# Editing CDR3 of a nanobody against a colicin E3-like ribonuclease domain

The target was a bacterial colicin E3-like ribonuclease domain-containing protein.

Target sequence: MSPVGRTNDDWLGSQVKVNRKGNSRWRNAEGSRLYEWDSTHGHIEAYNKRGHHVGVLDSETGQLIGAAVKGRSIDV

Starting nanobody, numbered sequentially rather than by an antibody scheme: EVQLVESGGGLVQPGGSLRLSCAASGFTMSSYYMSWVRQAPGKGLEWIGEIKKSGSTKYNPSLKSLVTISRDNSKNTLYLQMNSLRAEDTATYYCTADDDYGTDGYFGMEYWGQGTTVTVSS

Predicted structure:
Amino acid sequence: MSPVGRTNDDWLGSQVKVNRKGNSRWRNAEGSRLYEWDSTHGHIEAYNKRGHHVGVLDSETGQLIGAAVKGRSIDV
Amino acid sequence: EVQLVESGGGLVQPGGSLRLSCAASGFTMSSYYMSWVRQAPGKGLEWIGEIKKSGSTKYNPSLKSLVTISRDNSKNTLYLQMNSLRAEDTATYYCTADDDYGTDGYFGMEYWGQGTTVTVSS
């Protein structure tokens, strides 16, 4: 499967991009949520500040479309 | 360990009302953000609304007139009141929680209950 790219004016475009090496990451204004792009499905993976998965968000609206997956995490 | 157990689901007539409960343990309710999310058969997840640590609430605009979220901190219990129920409100309803949610609304949360099923049918 070819990777799914971001679209213009998507929901992540309204979030704060984090300056880091590795996978691109975004955050909300207060830093309570971290987001990464899922190019396999064209969705947003959402995490709390501890790096634990909290759900899957729609790329255009940021609405919750998938539940948290226990054990899924990112480095924080 | 955080646990969330939903109850109060069942069969209800169209136009009826139902109150769901979510019994929480492993945390003090006022220290967490909590939400309700539902999934109709064969459909995706739909965020219903949330209650913040302060007790203020926010709702999915399409559901705002039909639902009310409240909590009883002394019982460590979250509630979802649903009114004017329709067949399309048939779904499994989940209670969710996170101690770190922010103010931006309908995002996911780390902890999920197993759900309680509501069937709206004549």

All structures and outcomes described here were computed predictions, not experimental measurements.

## Step 1: Asp104Pro/Met109Phe

Introduced into the binder, Asp104Pro/Met109Phe lowered the predicted affinity. Position 104 had no stable contact before or after. Phe109 kept the main-chain hydrogen bond to target Val54 and added packing against target Leu64, while binder Phe107 left target Leu57 and gained a backbone hydrogen bond to target Arg33. These mixed changes did not clearly explain the loss. The starting design remained the template, the base for further edits.

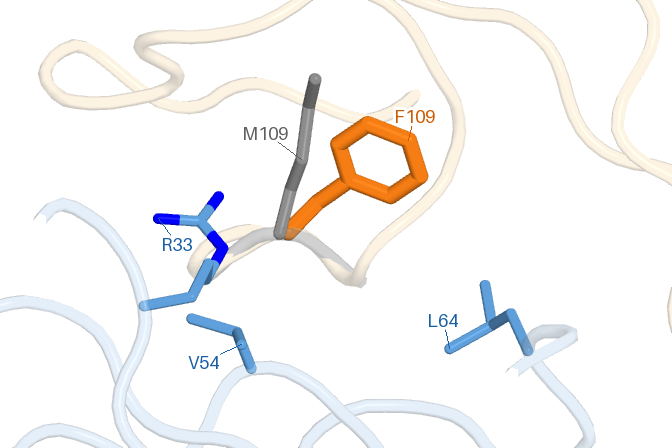
Met109Phe, with the old side chain in gray, the new one in orange, and target Arg33, Val54 and Leu64 in blue. Each close-up shows one of several predicted models, with close polar atoms joined by dashes; the description keeps to bonds found in a majority of the models.

## Step 2: Asp99Tyr/Phe107Gly

What Asp99Tyr/Phe107Gly produced was much weaker predicted binding. In the template, Asp99 formed a salt bridge with target Arg50, and Phe107 lay against target Trp11 and Leu57. The variant could not be placed reliably, and the effects of losing the charge and the ring could not be separated.

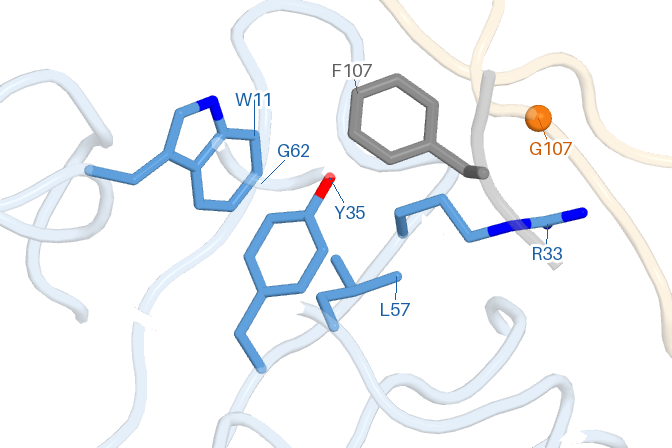
Phe107Gly, overlaid on the template's pose, with target Trp11, Tyr35 and Leu57.

## Step 3: Thr103Lys/Glu110Ser

In the screen, Thr103Lys/Glu110Ser was predicted to weaken binding greatly. Thr103 had hydrogen-bonded to target Glu30. Glu110 had paired with target Arg50 and hydrogen-bonded to target Asn48 and His52. Serine was probably too short to maintain that network, and it lacked the charge, but no trustworthy complex emerged to confirm this.

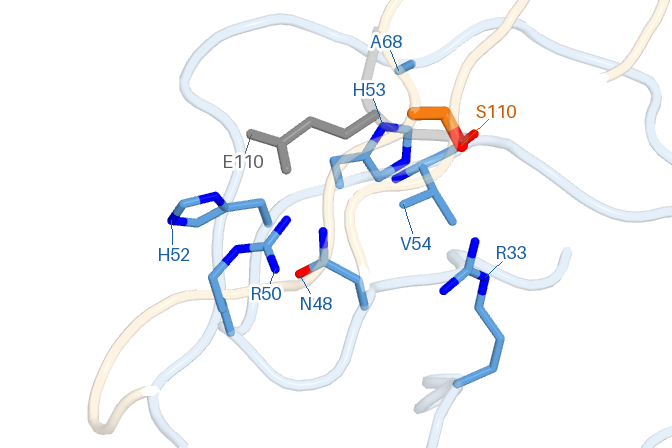
Glu110Ser, overlaid on the template's pose, with target Asn48, Arg50 and His52.

## Step 4: Gly102His/Asp104Tyr

With Gly102His/Asp104Tyr, the binder's modelled affinity was compromised. Gly102 had made a backbone hydrogen bond to target Ser32; histidine rested against target Arg33 instead, and binder Asp100 lost its backbone bond to that arginine. Tyr104 found no lasting partner. A side chain at 102 may have disturbed a loop conformation that glycine adopted easily.

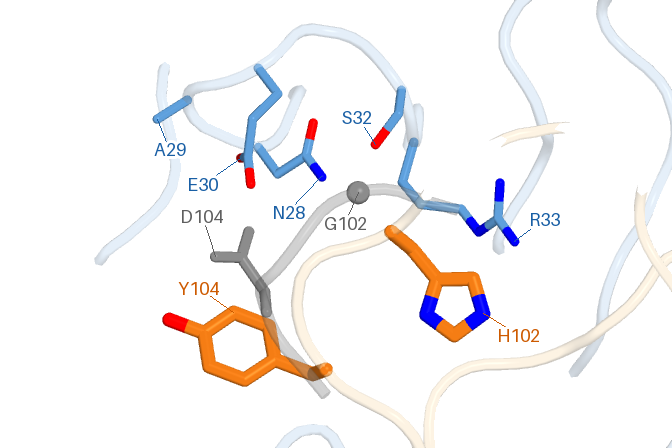
Gly102His/Asp104Tyr with target Glu30, Ser32 and Arg33.

## Step 5: Asp99Thr/Gly108Thr

Asp99Thr/Gly108Thr produced far weaker computed binding and left the binding mode uncertain. Thr99 removed the charge that had paired with target Arg50. Thr108 put a branched side chain where glycine had made a backbone hydrogen bond to target Arg33, possibly crowding that approach. Either edit could have been responsible.

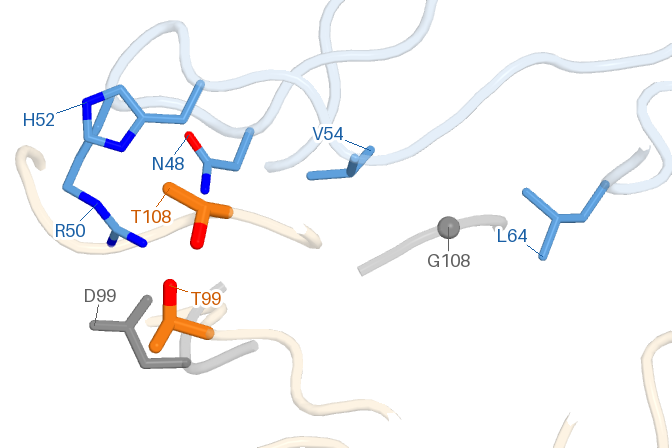
Asp99Thr/Gly108Thr, overlaid on the template's pose, with target Arg50, Val54 and Leu64.

## Step 6: Tyr101Ser/Gly108Pro

Tyr101Ser/Gly108Pro was predicted to weaken binding. Ser101 kept the backbone hydrogen bond to target Ser32 but gave up tyrosine's packing against target Arg33. Pro108 preserved the backbone bond to that arginine and added contact with target Val54.

The neighbours fared less well: binder Phe107 came away from target Trp11 and Leu57, and binder Met109 lost its main-chain bond to target Val54. Proline's restricted backbone plausibly reshaped this stretch, costing more than its new contact returned.

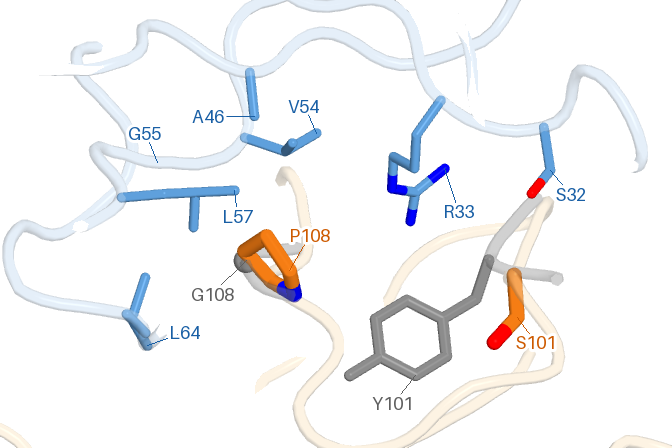
Tyr101Ser/Gly108Pro with target Ser32, Arg33, Val54 and Leu57.

## Step 7: Asp100Trp/Glu110Asn

Built into the template, Asp100Trp/Glu110Asn gave a sharply reduced predicted affinity. Asp100 had made a backbone hydrogen bond to target Arg33 and had also bonded to the main chain of target Lys49, a polar setting that tryptophan might fit poorly. Asn110 could not replace glutamate's salt bridge to target Arg50. The new contacts were too uncertain to interpret.

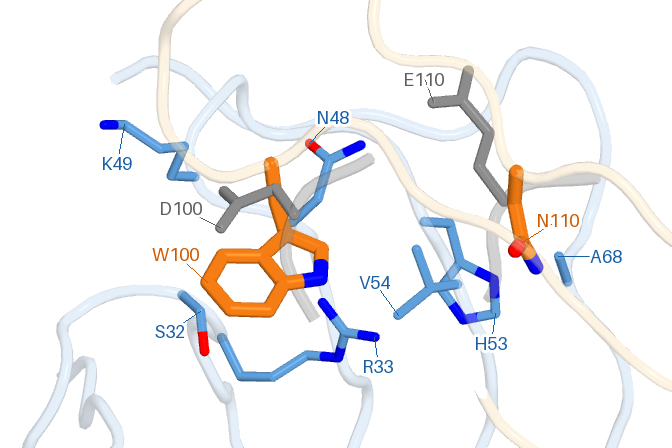
Asp100Trp/Glu110Asn with target Arg33, Asn48 and Lys49.

## Step 8: Asp100Asn/Gly108Lys

The predicted result of Asp100Asn/Gly108Lys was much weaker binding, without a dependable docking geometry. Asn100 retained aspartate's shape beside target Lys49 but not its charge, and Lys108 put a long cation where glycine had bonded to target Arg33. Both made the loop less negative, which probably suited this basic surface poorly.

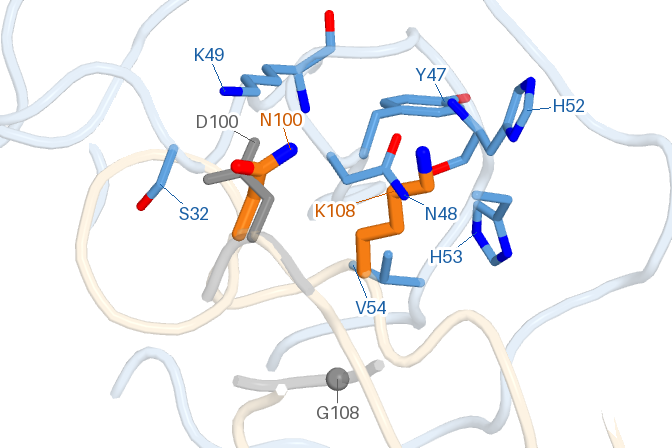
Asp100Asn/Gly108Lys, overlaid on the template's pose, with target Asn48, Lys49 and Val54.

## Step 9: Asp99Leu/Asp104Pro

The screen predicted that Asp99Leu/Asp104Pro would weaken binding severely, and the variant's position on the target was unresolved. Asp104 had no persistent contact to lose, whereas leucine could not reproduce the salt bridge from Asp99 to target Arg50. That made position 99 the likelier cause, although proline could also have altered the loop.

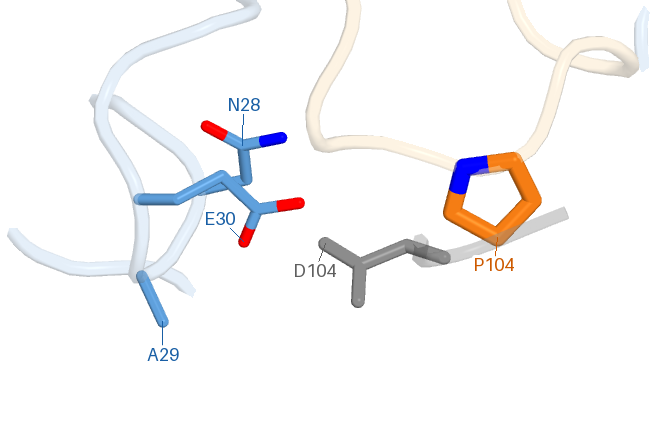
Asp104Pro, overlaid on the template's pose, with target Asn28, Ala29 and Glu30.

## Step 10: Asp100Gly/Tyr101Gln

Introducing Asp100Gly/Tyr101Gln reduced the computed affinity. Gly100 lost aspartate's contacts with target Arg33 and Lys49, and Gln101 only grazed target Ser32 and Arg33, which tyrosine had engaged. Binder Thr103 also lost a hydrogen bond to target Glu30, and binder Phe107 left target Leu57, suggesting a generally looser loop. A new salt bridge from binder Glu1 to target Lys70 apparently did not compensate.

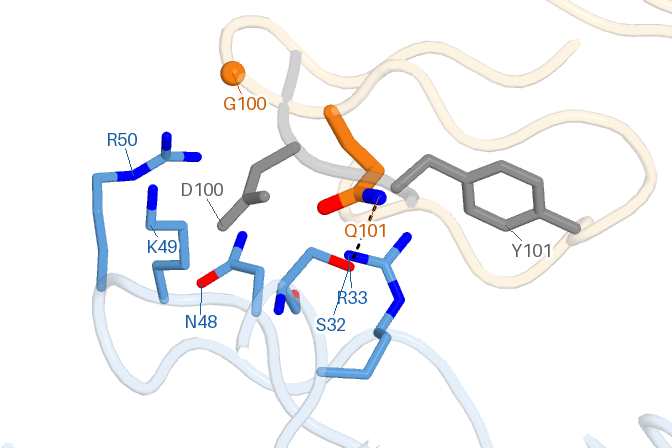
Asp100Gly/Tyr101Gln with target Ser32, Arg33 and Lys49.

## Step 11: Tyr106Phe/Glu110Gly

What Tyr106Phe/Glu110Gly yielded was far weaker modelled binding, with no credible arrangement of the complex. Phe106 retained the ring that had rested on target Gln63, dropping only a hydroxyl. Gly110 removed the whole side chain that had engaged target Asn48, Arg50 and His52, and so seemed the more damaging edit. The template was still the starting design.

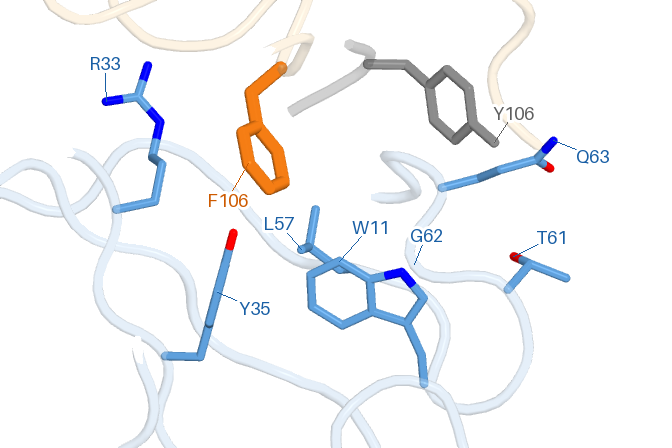
Tyr106Phe with target Trp11, Leu57 and Gln63.

## Step 12: Tyr106Asn/Phe107Met

Tyr106Asn/Phe107Met was predicted to strengthen binding, and the variant became the template. Tyr106 had packed against target Gln63, and Phe107 against target Trp11 and Leu57. Their replacements made only glancing contacts, Asn106 with target Leu57 and Met107 with target Leu64, so the contacts did not explain the gain. Perhaps exchanging two rings for smaller side chains let the loop settle more easily.

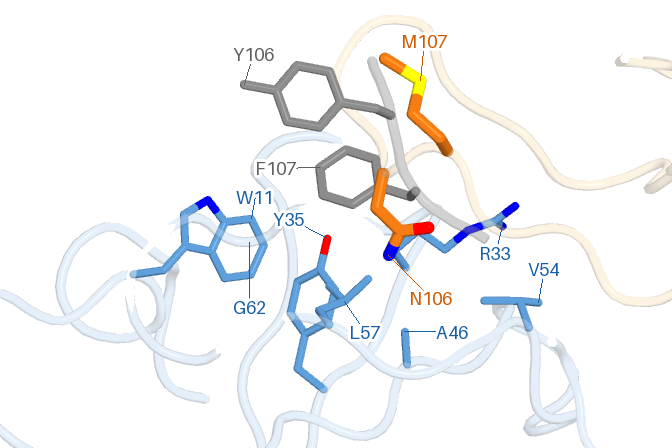
Tyr106Asn/Phe107Met with target Trp11, Arg33 and Leu57.

## Step 13: Asp99Ser/Asp100Glu

Placed in the new template, Asp99Ser/Asp100Glu gave a much lower predicted affinity. Ser99 lost the salt bridge to target Arg50 and found no steady replacement. Glu100 still lay against target Lys49 but lacked aspartate's packing with target Ser32 and its backbone bond to target Arg33. Binder Thr103 also lost its backbone bond to target Glu30. A longer acid at 100 apparently could not stand in for the missing one at 99.

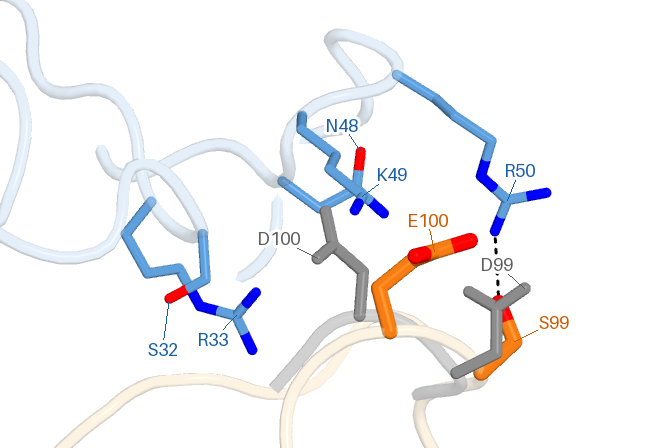
Asp99Ser/Asp100Glu with target Ser32, Arg33, Lys49 and Arg50.

## Step 14: Asp98Trp/Gly108Ile

Asp98Trp/Gly108Ile led to far weaker predicted binding. Both original residues had held target Arg33, Asp98 through a salt bridge and Gly108 through a backbone hydrogen bond. Bulky hydrophobic replacements probably deprived that arginine of its polar partners, though the modelled complex was too doubtful to show it.

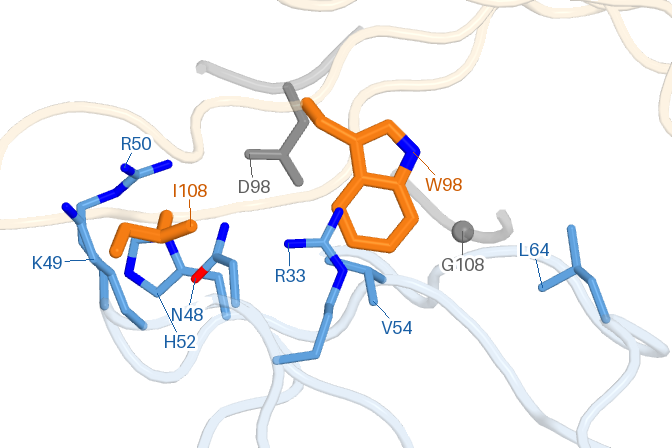
Asp98Trp/Gly108Ile, overlaid on the template's pose, with target Arg33, Arg50 and Val54.

## Step 15: Tyr101Leu/Gly108His

In the screen, Tyr101Leu/Gly108His was predicted to weaken binding greatly, and no reliable orientation was found. Tyr101 only brushed target Ser32 and Arg33 in this template, while Gly108 still made its backbone bond to the arginine. Suspicion therefore fell mainly on His108, consistent with the earlier losses whenever that glycine was replaced.

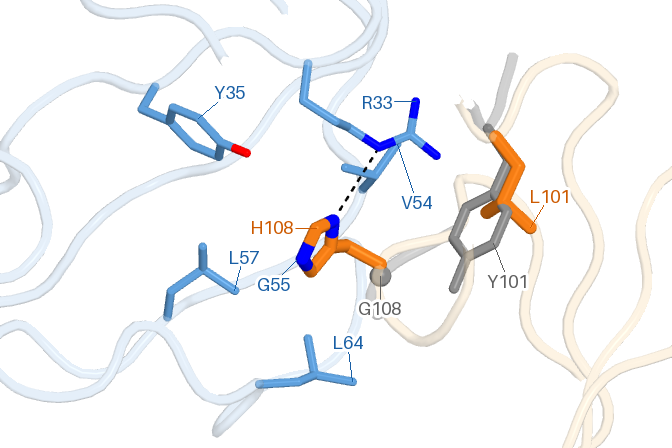
Tyr101Leu/Gly108His with target Arg33, Tyr35 and Val54.

## Step 16: Asp99Glu/Tyr101Ser

Introduced together, Asp99Glu/Tyr101Ser improved the predicted affinity, and both edits joined the template. Glu99 kept the salt bridge to target Arg50 and, being a methylene longer, also lay against it. Ser101 made a backbone hydrogen bond to target Ser32, where tyrosine's contact had been marginal.

Binder Asp100 gained a salt bridge to target Arg50 and framework Val37 met target Leu64, although binder Thr103 lost its backbone bond to target Glu30. Fuller engagement of the arginine was a plausible source of the gain, but neither edit was tested alone.

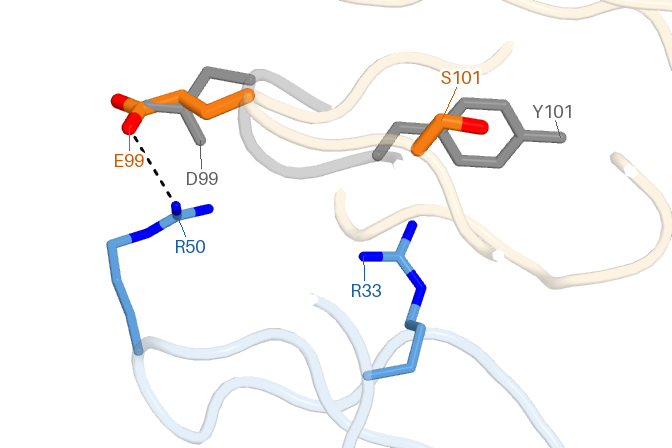
Asp99Glu/Tyr101Ser with target Arg33 and Arg50.

## Step 17: Asp104Pro/Met109Tyr

What Asp104Pro/Met109Tyr produced was tighter predicted binding, and both edits were kept. Position 104 still had no stable partner. Tyr109 preserved the main-chain bond to target Val54 and added packing against target Leu64. Binder Glu1, Asp100 and Ser101 gained contacts with target Lys70, Ser32 and Arg33, respectively, while binder Val37, Leu45 and Asp98 lost theirs with target Leu64, Gly66 and Asn48.

In step 1, Phe109 had made the same contacts alongside Pro104, yet fared worse than its template. Ring packing alone was thus an insufficient explanation; the hydroxyl or the intervening loop edits may have mattered.

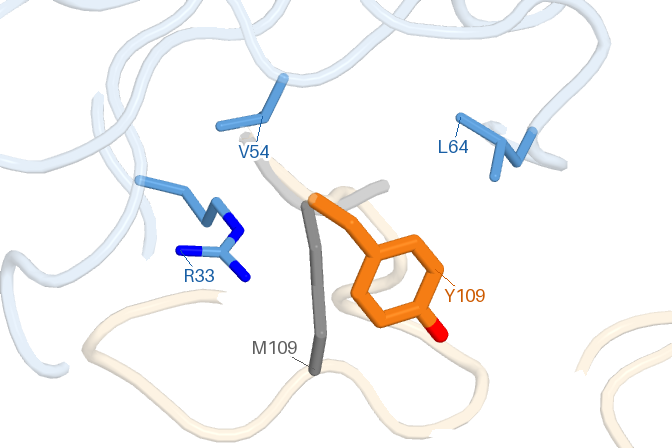
Met109Tyr with target Arg33, Val54 and Leu64.

## The resulting design and the target's preferences

The best design carried Asp99Glu/Tyr101Ser/Asp104Pro/Tyr106Asn/Phe107Met/Met109Tyr. It was predicted to bind far better than the starting nanobody, with a confidently modelled interface.

Final sequence: EVQLVESGGGLVQPGGSLRLSCAASGFTMSSYYMSWVRQAPGKGLEWIGEIKKSGSTKYNPSLKSLVTISRDNSKNTLYLQMNSLRAEDTATYYCTADEDSGTPGNMGYEYWGQGTTVTVSS

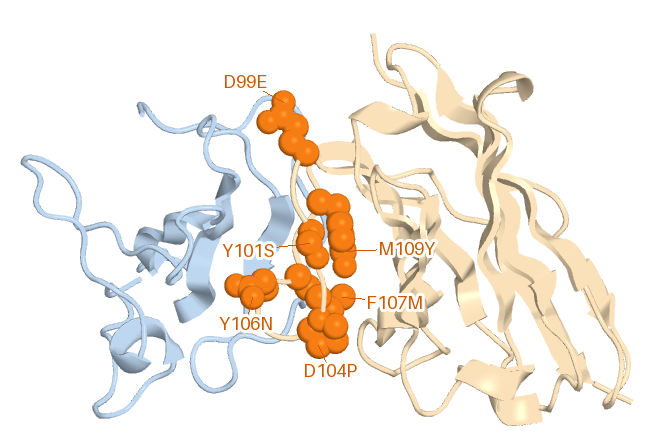
The final complex, with the target in pale blue, the binder in pale orange and the changed side chains as orange spheres.

The predictions favored an acidic CDR3 facing the target's basic patch. In the final complex, binder Asp98, Glu99 and Asp100 paired with target Arg33, Arg50 and Lys49, respectively, and binder Glu110 hydrogen-bonded to target Asn48 and His52. Either acid served at 99.

They also favored close backbone contact, with binder Ser101, Asn106 and Gly108 bonded to target Arg33, and binder Tyr109 to target Val54. Small polar residues sufficed at 101 and 106, the latter also bonding to target Asn28. Hydrophobic and aromatic side chains were best placed around target Leu64, which was covered by binder Met107 and Tyr109 and framework Leu45 and Trp112. Binder position 104 needed no contact and could accommodate proline.

The changes to avoid, on these predictions, were removing an acid at binder position 98, 99, 100 or 110, or replacing Gly108. Every such variant lost ground, usually by a wide margin, although the edits always came in pairs, so each individual preference remained an inference.